# Mutating a minibinder against ribosomal silencing factor RsfS

The target is the bacterial ribosomal silencing factor RsfS.

Target sequence: MREQAIDTQEQARLAFEACIDKKGQDIRLLGVGDLTIVAEYFVICTALSPQQARGIAEAVRHTLKEKCGRLPLAIEGGDSGWWVLVDYGDFICHIFLEEARQYYAIEQTWADARELAKFDARLLRKAE

Starting binder sequence: DLYELFKYLLSKSGSGSMLLEILKFRSTLHQVVELLKEYIEEESDGGDEEAEELIEELDEFYEEMNEEIDEVVIEFKERRRRRR

Predicted starting complex, target first:
């Protein structure tokens, strides 16, 4: 059985799911190709600590390597953990501390983007 | 000038850290443009034709800057691929 090529949108979705698996908060998958030539998709995720931000970035890297055989072109911001960027070329994963996400106002910058998926881990909390 | 500055900095950097800085700049530029638009709206009655024209010019400025920033980012990414 031969591995089939996974298109870019599905690869971005796998990155989105990796963020969920690592308990990322307020995770969104956006189609941005109509707004910029930089990438086709953004995955945006909030981390609660620099350690979690780095862990989410590593989970994204691991998932894309294992399922798609892809490595990122670059990972930036990992030392600080404030805004960690995992650049695959045709999509980019952004992992923010909450304060950084609010400071850069990402929702306003990309408000016109098509939202392909959204996940809020707090909505899945079952403890009462 | 801004395009030439980024292109110069990217040509000298040689690292991927410049992409994050360019994206930070883009987000900051957007916030500044939106703040100026809000200021213009607050100084007018919301029906001022000159205010509406200034807001449109700010939107056009932002779009033009984004196109230039996008081209710089793409060139940066292409240079990294070609060096490999």
């Amino acid at each position: 059985m031969r591995e089939q090529a996974i298109d870019t949108q599905e690869q971005a979705r796998l990155a989105f799911e990796a963020c969920i698996d690592k308990k990322g908060q307020d995770i969104r998958l956006l189609g941005v190709g109509d707004l910029t030539i930089v990438a086709e998709y953004f995955v945006i995720c909030t981390a609660l600590s620099p350690q979690q931000a780095r862990g989410i970035a590593e989970a994204v890297r691991h998932t894309l390597k294992e399922k798609c055989g892809r490595l990122p072109l670059a990972i930036e911001g990992g030392d600080s953990g404030w805004w960690v960027l995992v650049d695959y070329g045709d999509f980019i994963c952004h992992i923010f501390l909450e304060e950084a996400r609010q400071y850069y106002a990402i929702e306003q910058t990309w408000a016109d983007a098509r939202e392909l998926a959204k996940f809020d881990a707090r909505l899945l909390r079952k403890a009462e | 000038d801004l395009y030439e500055l980024f292109k110069y900095l990217l040509s000298k950097s040689g690292s991927g850290s410049m992409l994050l800085e360019i994206l930070k700049f883009r987000s900051t530029l957007h916030q500044v443009v939106e703040l100026l638009k809000e200021y213009i709206e607050e100084e007018s009655d919301g029906g001022d034709e000159e205010a509406e024209e200034l807001i449109e010019e700010l939107d056009e400025f932002y779009e033009e800057m984004n196109e230039e920033i996008d081209e710089v980012v793409i060139e940066f990414k292409e240079r990294r691929r070609r060096r490999r």

All structures and binding effects described here come from computation, not measurement.

1. The first candidate changes T to W at position 28, in helix 2 of the starting binder. Predicted affinity is about level with that of the template, the best design so far, which stays in place. T28 only grazes target Y104, and W28 finds no steady contact, so the larger surface apparently goes unused.

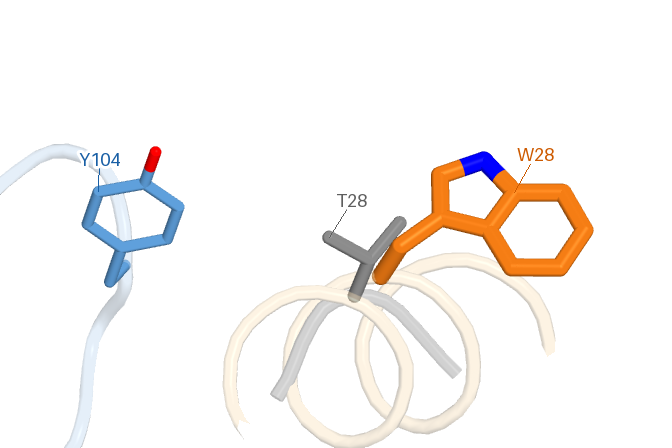
T to W at position 28 beside target Y104, with the old side chain gray, the new one orange and the target blue. Here and below, any dashes link polar atoms that lie close in one sampled model; some don't hold up in repeat predictions, and the text doesn't count them.

2. Helix 3 takes D to H at position 70, V to G at position 73 and I to A at position 74. Predicted affinity falls steeply. The original residues cover the target's T36–V38 loop, with D70 adding hydrogen bonds. The candidate cannot be placed reliably; lost hydrophobic surface and a helix-loosening glycine are plausible causes.

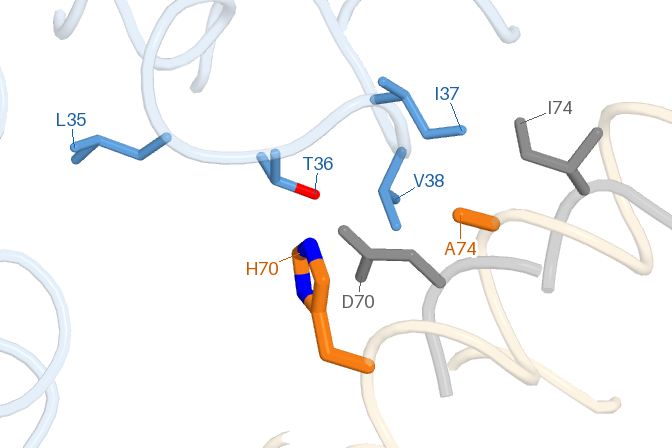
D to H at position 70 and I to A at position 74, with target T36, I37 and V38.

3. This candidate combines G to F at position 16, L to R at position 19 and R to H at position 81. It is predicted to bind much more weakly, and its position on the target is uncertain. In the template, G16 and R81 are peripheral, while L19 in helix 2 rests against target L85 and D87. Losing that leucine is the natural suspect, though its effect is not isolated.

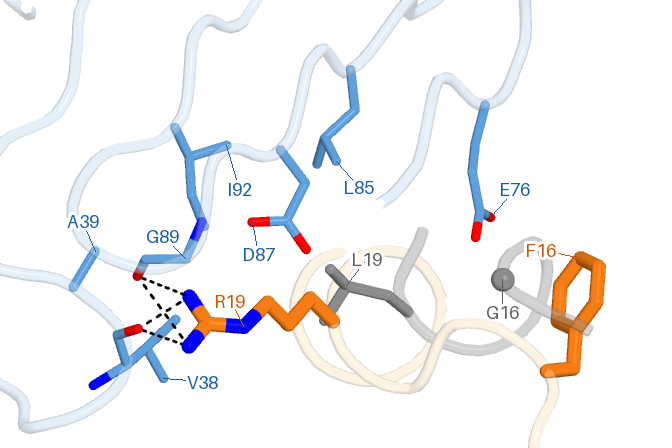
L to R at position 19 and G to F at position 16, with target E76, L85, D87 and I92.

4. Helix 2 receives L to F at position 19, K to E at position 24 and S to K at position 27. The candidate underperforms badly in silico, with no dependable binding mode. Besides altering L19, it replaces both residues that lie against target Y104. Lysine's long carbon chain can cover an aromatic ring, which the shorter glutamate may do poorly.

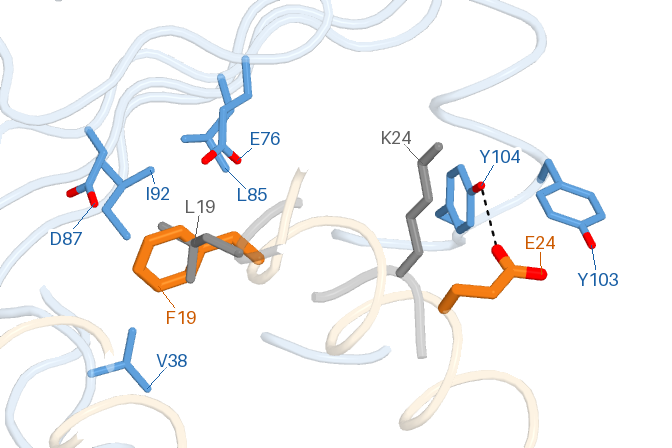
L to F at position 19 and K to E at position 24, with target L85, D87, Y103 and Y104.

5. Next come M to Q at position 18, K to V at position 24 and R to V at position 80. Predicted affinity falls, and the new contacts are unresolved. The template's M18 and R80 only brush the target, whereas K24 lies on target W83 and Y104. Valine may be too short to replace it.

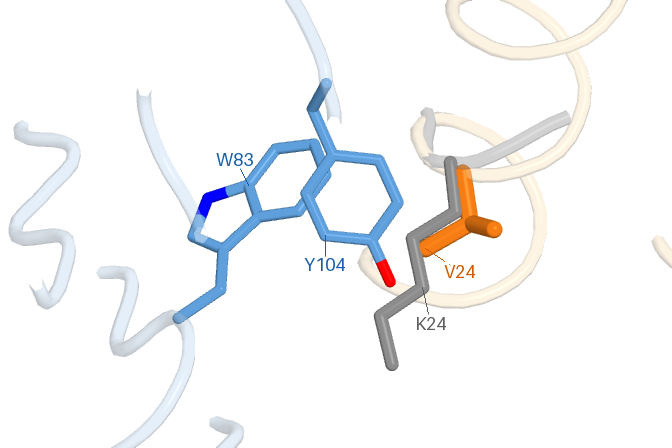
K to V at position 24, with target W83 and Y104.

6. The mutations are K to R at position 24, Q to N at position 31 and K to R at position 77. Predicted affinity hardly moves. R24 keeps the aromatic packing and adds a hydrogen bond to target Y104, while R77 keeps a salt bridge to target D87. Binder positions 30 and 31 lose hydrogen bonds to target T109 and Y103, so gains and losses may cancel. The template stands.

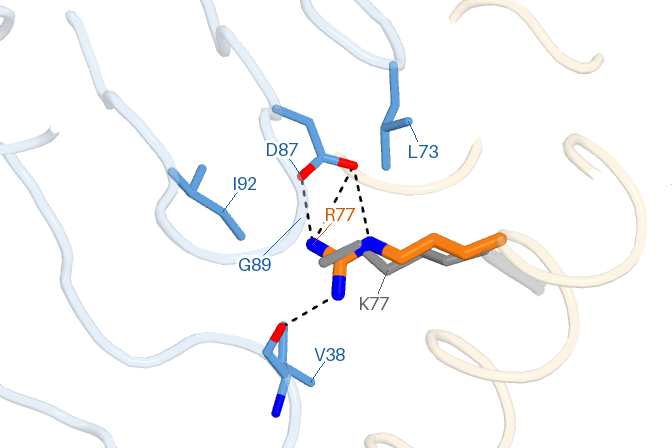
K to R at position 77, with target V38, L73, D87 and G89.

7. A single mutation, R to W at position 26 in helix 2, is predicted to stabilize the complex greatly. R26 lies against target W110, but W26 reaches both W110 and V38, probably because a broad, uncharged ring suits this hydrophobic patch. Binder L23 and V73 also gain packing on target V38 and I37, although D70 loses its hydrogen bonds. This candidate becomes the template.

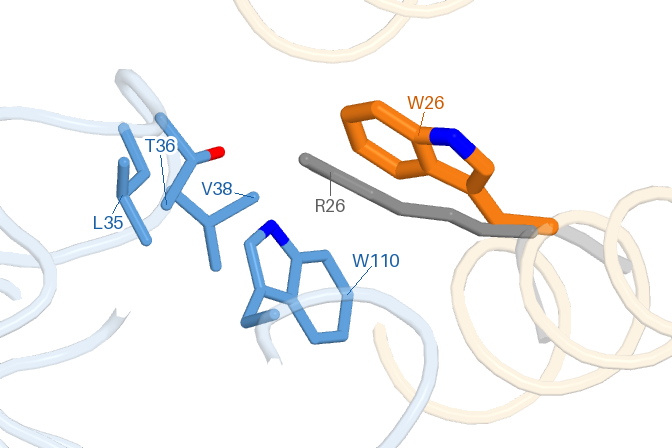
R to W at position 26, with target V38 and W110.

8. With G to H at position 16 and S to E at position 27, predicted affinity drops sharply. G16, in a binder loop, skims target E76, and S27 sits at the edge of target Y104, I106 and T109. No trustworthy arrangement emerges, but position 27 may lack room for a long, charged side chain, which would also fit candidate 4.

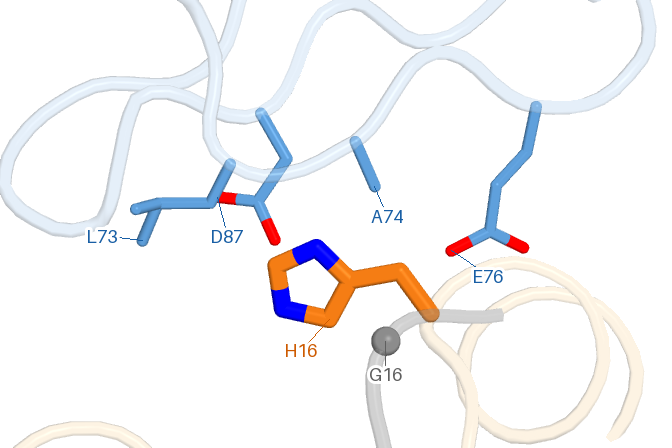
G to H at position 16, laid onto the earlier design's pose, with target L73, A74, E76 and D87.

9. This candidate carries H to S at position 30, Y to S at position 62 and R to L at position 80. It is predicted to bind far more weakly. S30 still touches target T109 but loses the hydrogen bond to it and the packing on Q108. In this template, R80 meets target L73 and forms a salt bridge with D87; L80 does neither. S62 loses a faint contact too, and any of these losses could contribute.

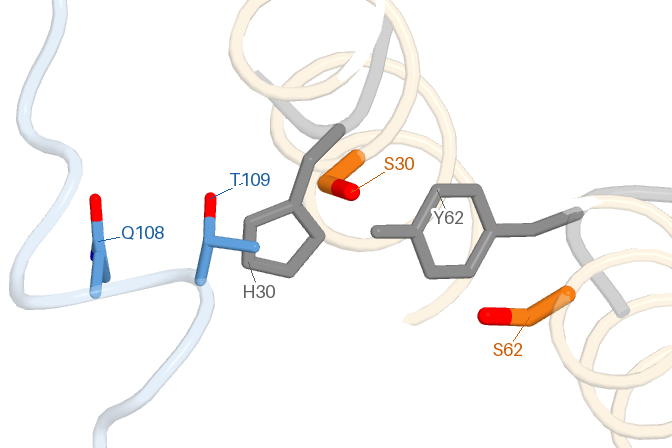
H to S at position 30 and Y to S at position 62, with target Q108 and T109.

10. On its own, Y to F at position 62 in helix 3 is predicted to destabilize the complex severely. Only a hydroxyl is removed, and with it a glancing contact with target T109. The contacts do not explain so large an effect.

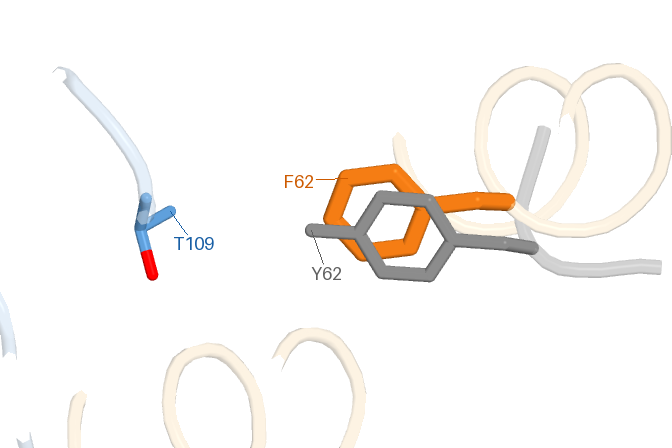
Y to F at position 62, with target T109.

11. Changing L to P at position 20 makes predicted affinity plunge. L20 nestles against target E76, W83 and L85, and its backbone hydrogen-bonds to E76. P20 retains only the E76 packing, and neighboring L19 loses its hold on target E76 and L85. Proline has no backbone NH to donate and may distort the start of helix 2.

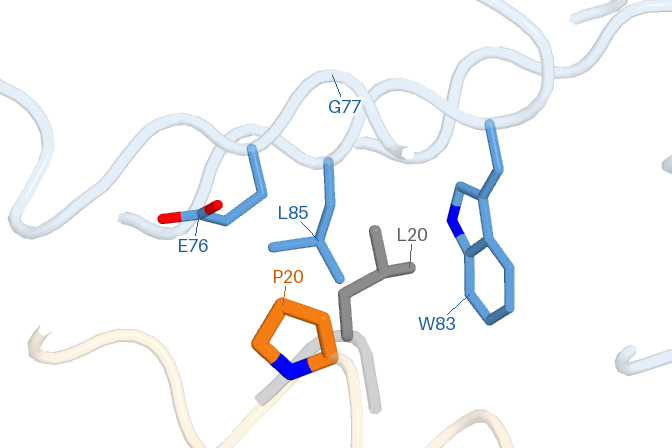
L to P at position 20, with target E76, W83 and L85.

12. The candidate with K to A at position 77, in helix 3, underperforms by a wide margin in silico. K77 lies along target V38 and hydrogen-bonds to its backbone, while A77 makes no lasting contact. Lysine probably supplies both reach and a donor for a backbone carbonyl in this target loop.

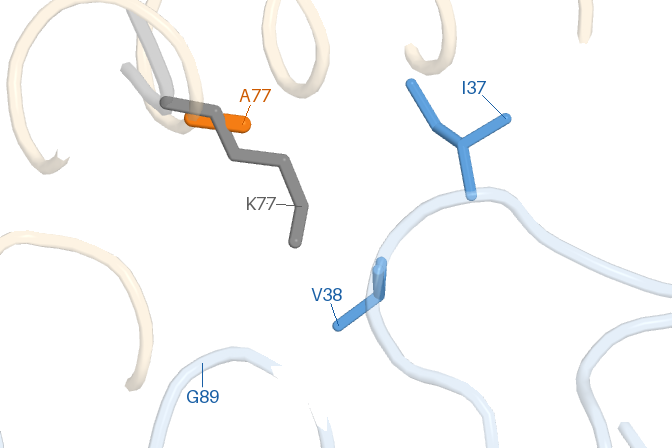
K to A at position 77, with target I37, V38 and G89.

13. Here the mutations are Q to N at position 31, D to E at position 70 and R to Q at position 84. The candidate is predicted to bind more tightly and becomes the template. N31 keeps a hydrogen bond to the backbone of target Y104 but not Y103, E70 rests on target I37 as D70 does, and position 84 stays unengaged. These contacts offer no clear reason for the gain.

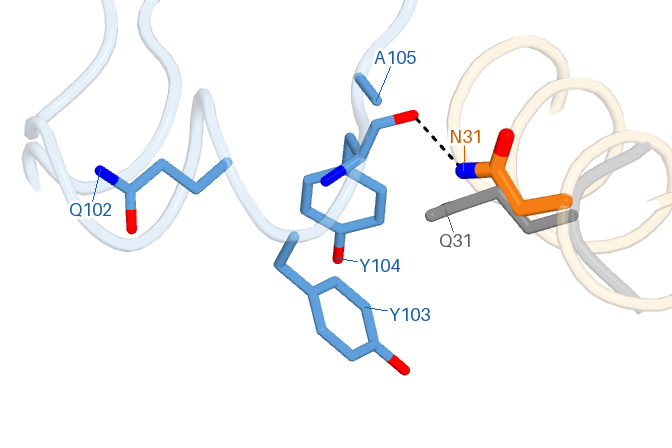
Q to N at position 31, with target Y103 and Y104.

14. Changing K to M at position 24 leaves predicted affinity essentially unchanged, and the template is kept. Methionine covers target W83 and Y104 just as lysine does. This suggests that a long side chain matters more here than a positive charge.

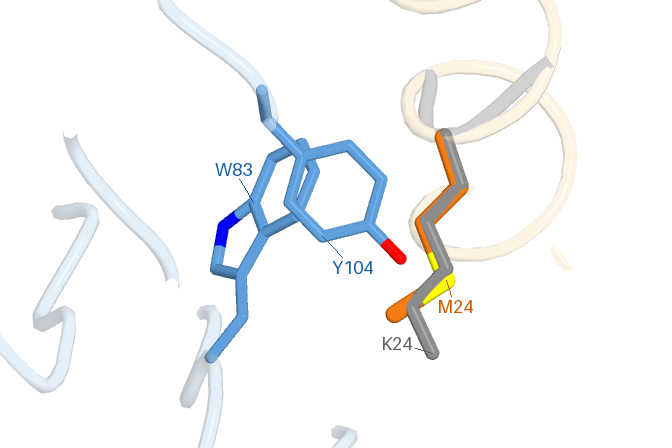
K to M at position 24, with target W83 and Y104.

15. Pairing M to G at position 18 with K to M at position 77 gives a near tie in silico, and neither is adopted. Position 18 remains at the fringe of target E76. M77 gives up lysine's hydrogen bonds to the backbone of target I37 and V38, while binder I74 gains packing on I37.

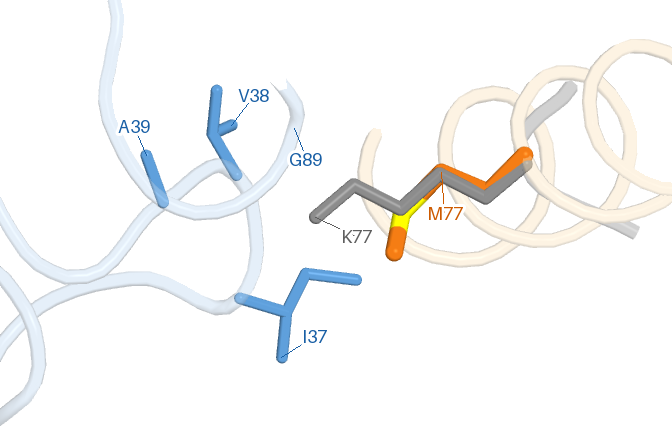
K to M at position 77, with target I37, V38, A39 and G89.

16. The next candidate has L to H at position 23 and V to I at position 73. It is predicted to bind about as tightly as the template, which stays. H23 keeps target W83 and trades V38 for L85 and H94, while I73 keeps target V38 but loses I37. The contacts seem to be redistributed with little net benefit.

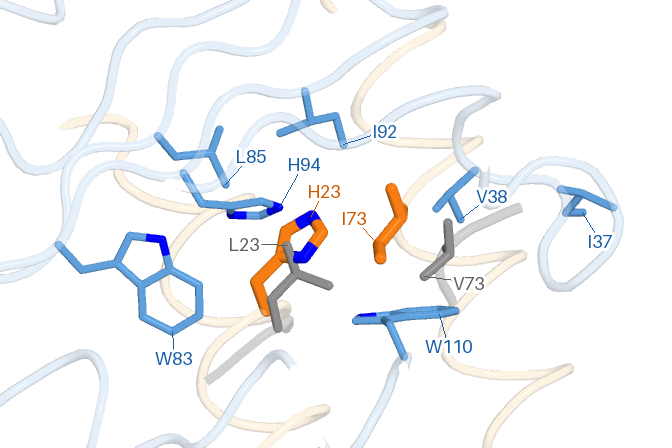
L to H at position 23 and V to I at position 73, with target I37, V38, W83, L85 and H94.

17. Together, L to N at position 19 and E to F at position 70 are predicted to destabilize the complex greatly. The template's L19 engages target E76 and L85, and its E70 meets target I37; the candidate has no reliable placement. Polar asparagine may suit target L85 poorly, but F70 could also be responsible.

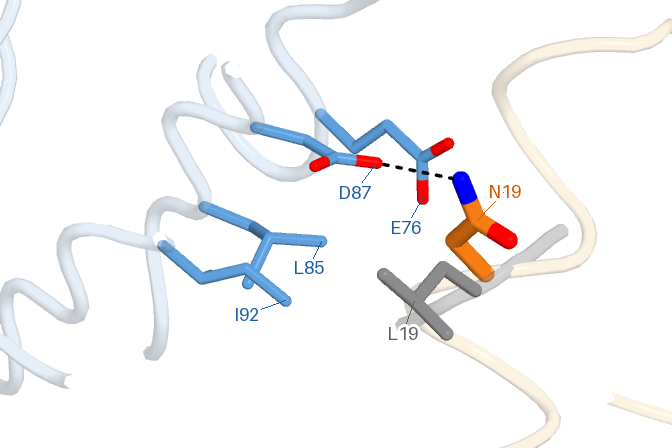
L to N at position 19, with target E76, L85, D87 and I92.

18. Now K to M at position 77 appears alone, and predicted affinity falls. Methionine still contacts target V38 but cannot donate hydrogen bonds to the loop's backbone, which points to a role for lysine's amino group. By comparison, the mutation at position 18 in candidate 15 seems to offset this cost.

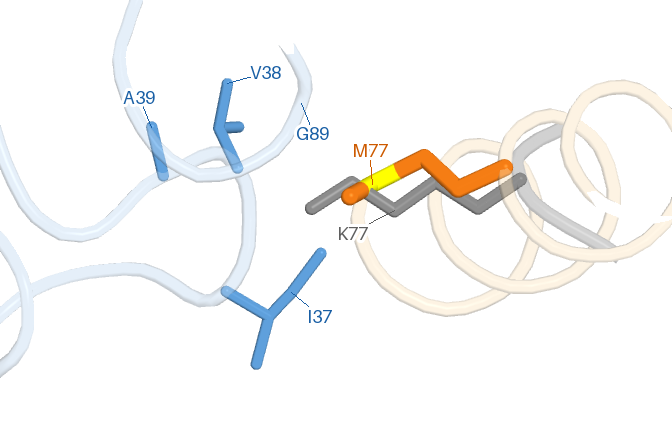
K to M at position 77, with target I37 and V38.

19. This candidate makes M to S at position 18 and L to K at position 54. Predicted affinity rises, and both are kept. In the loop before helix 2, S18 hydrogen-bonds to target E76, which M18 only brushes, and binder L19 gains packing on target I92. K54, like L54, has no steady target contact, so the serine is the likelier contributor, though neither is tested alone.

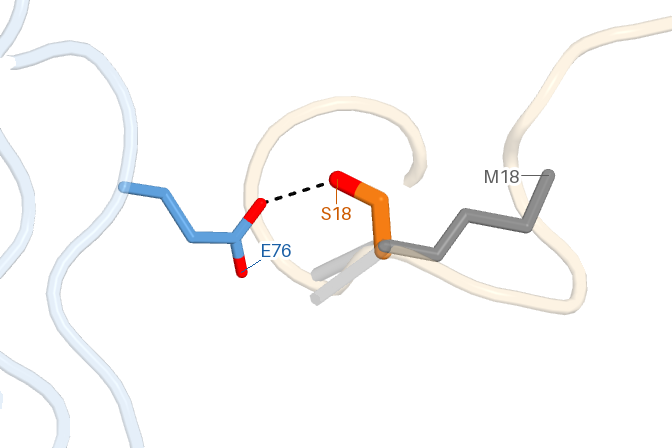
M to S at position 18, with target E76.

Candidate 19 is the best design overall. It has a confidently modelled interface and is predicted to bind far more tightly than the starting binder, from which it differs by S18, W26, N31, K54, E70 and Q84.

Final sequence: DLYELFKYLLSKSGSGSSLLEILKFWSTLHNVVELLKEYIEEESDGGDEEAEEKIEELDEFYEEMNEEIEEVVIEFKERRRRRQ

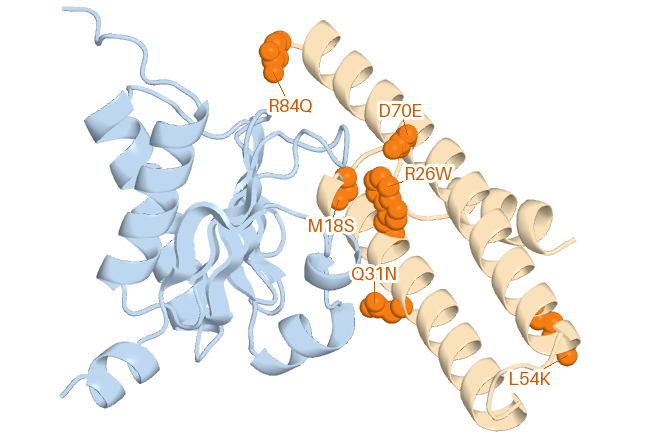
The whole final complex, with the target pale blue, the binder pale orange and the side chains that differ from the start as orange spheres.

The predictions favor a hydrophobic face on binder helix 2: leucines at positions 19 and 20 against target L85, L20 and L23 against target W83, and tryptophan at position 26 spanning target V38 and W110. Position 23 also accepts histidine, at least alongside I73. Position 24 suits a long side chain, such as K, M or R, over target W83 and Y104. From helix 3, E70, V73 and I74 cover target I37 and V38.

Around this core, they favor well-placed polar groups: a long hydrogen-bond donor at position 77 for the backbone of target I37 and V38, R80 beside target D87, S18 beside target E76, H30 against target Q108 and T109, and an amide at position 31 for the backbone of target Y103 and Y104. Binder Y62 is worth keeping, although its role is unexplained.

They disfavor proline at position 20, phenylalanine at position 62, and alanine or methionine at position 77. Replacing L19, putting a long charged residue at position 27, and shrinking V73 and I74 also look costly, though that evidence comes only from combined mutations.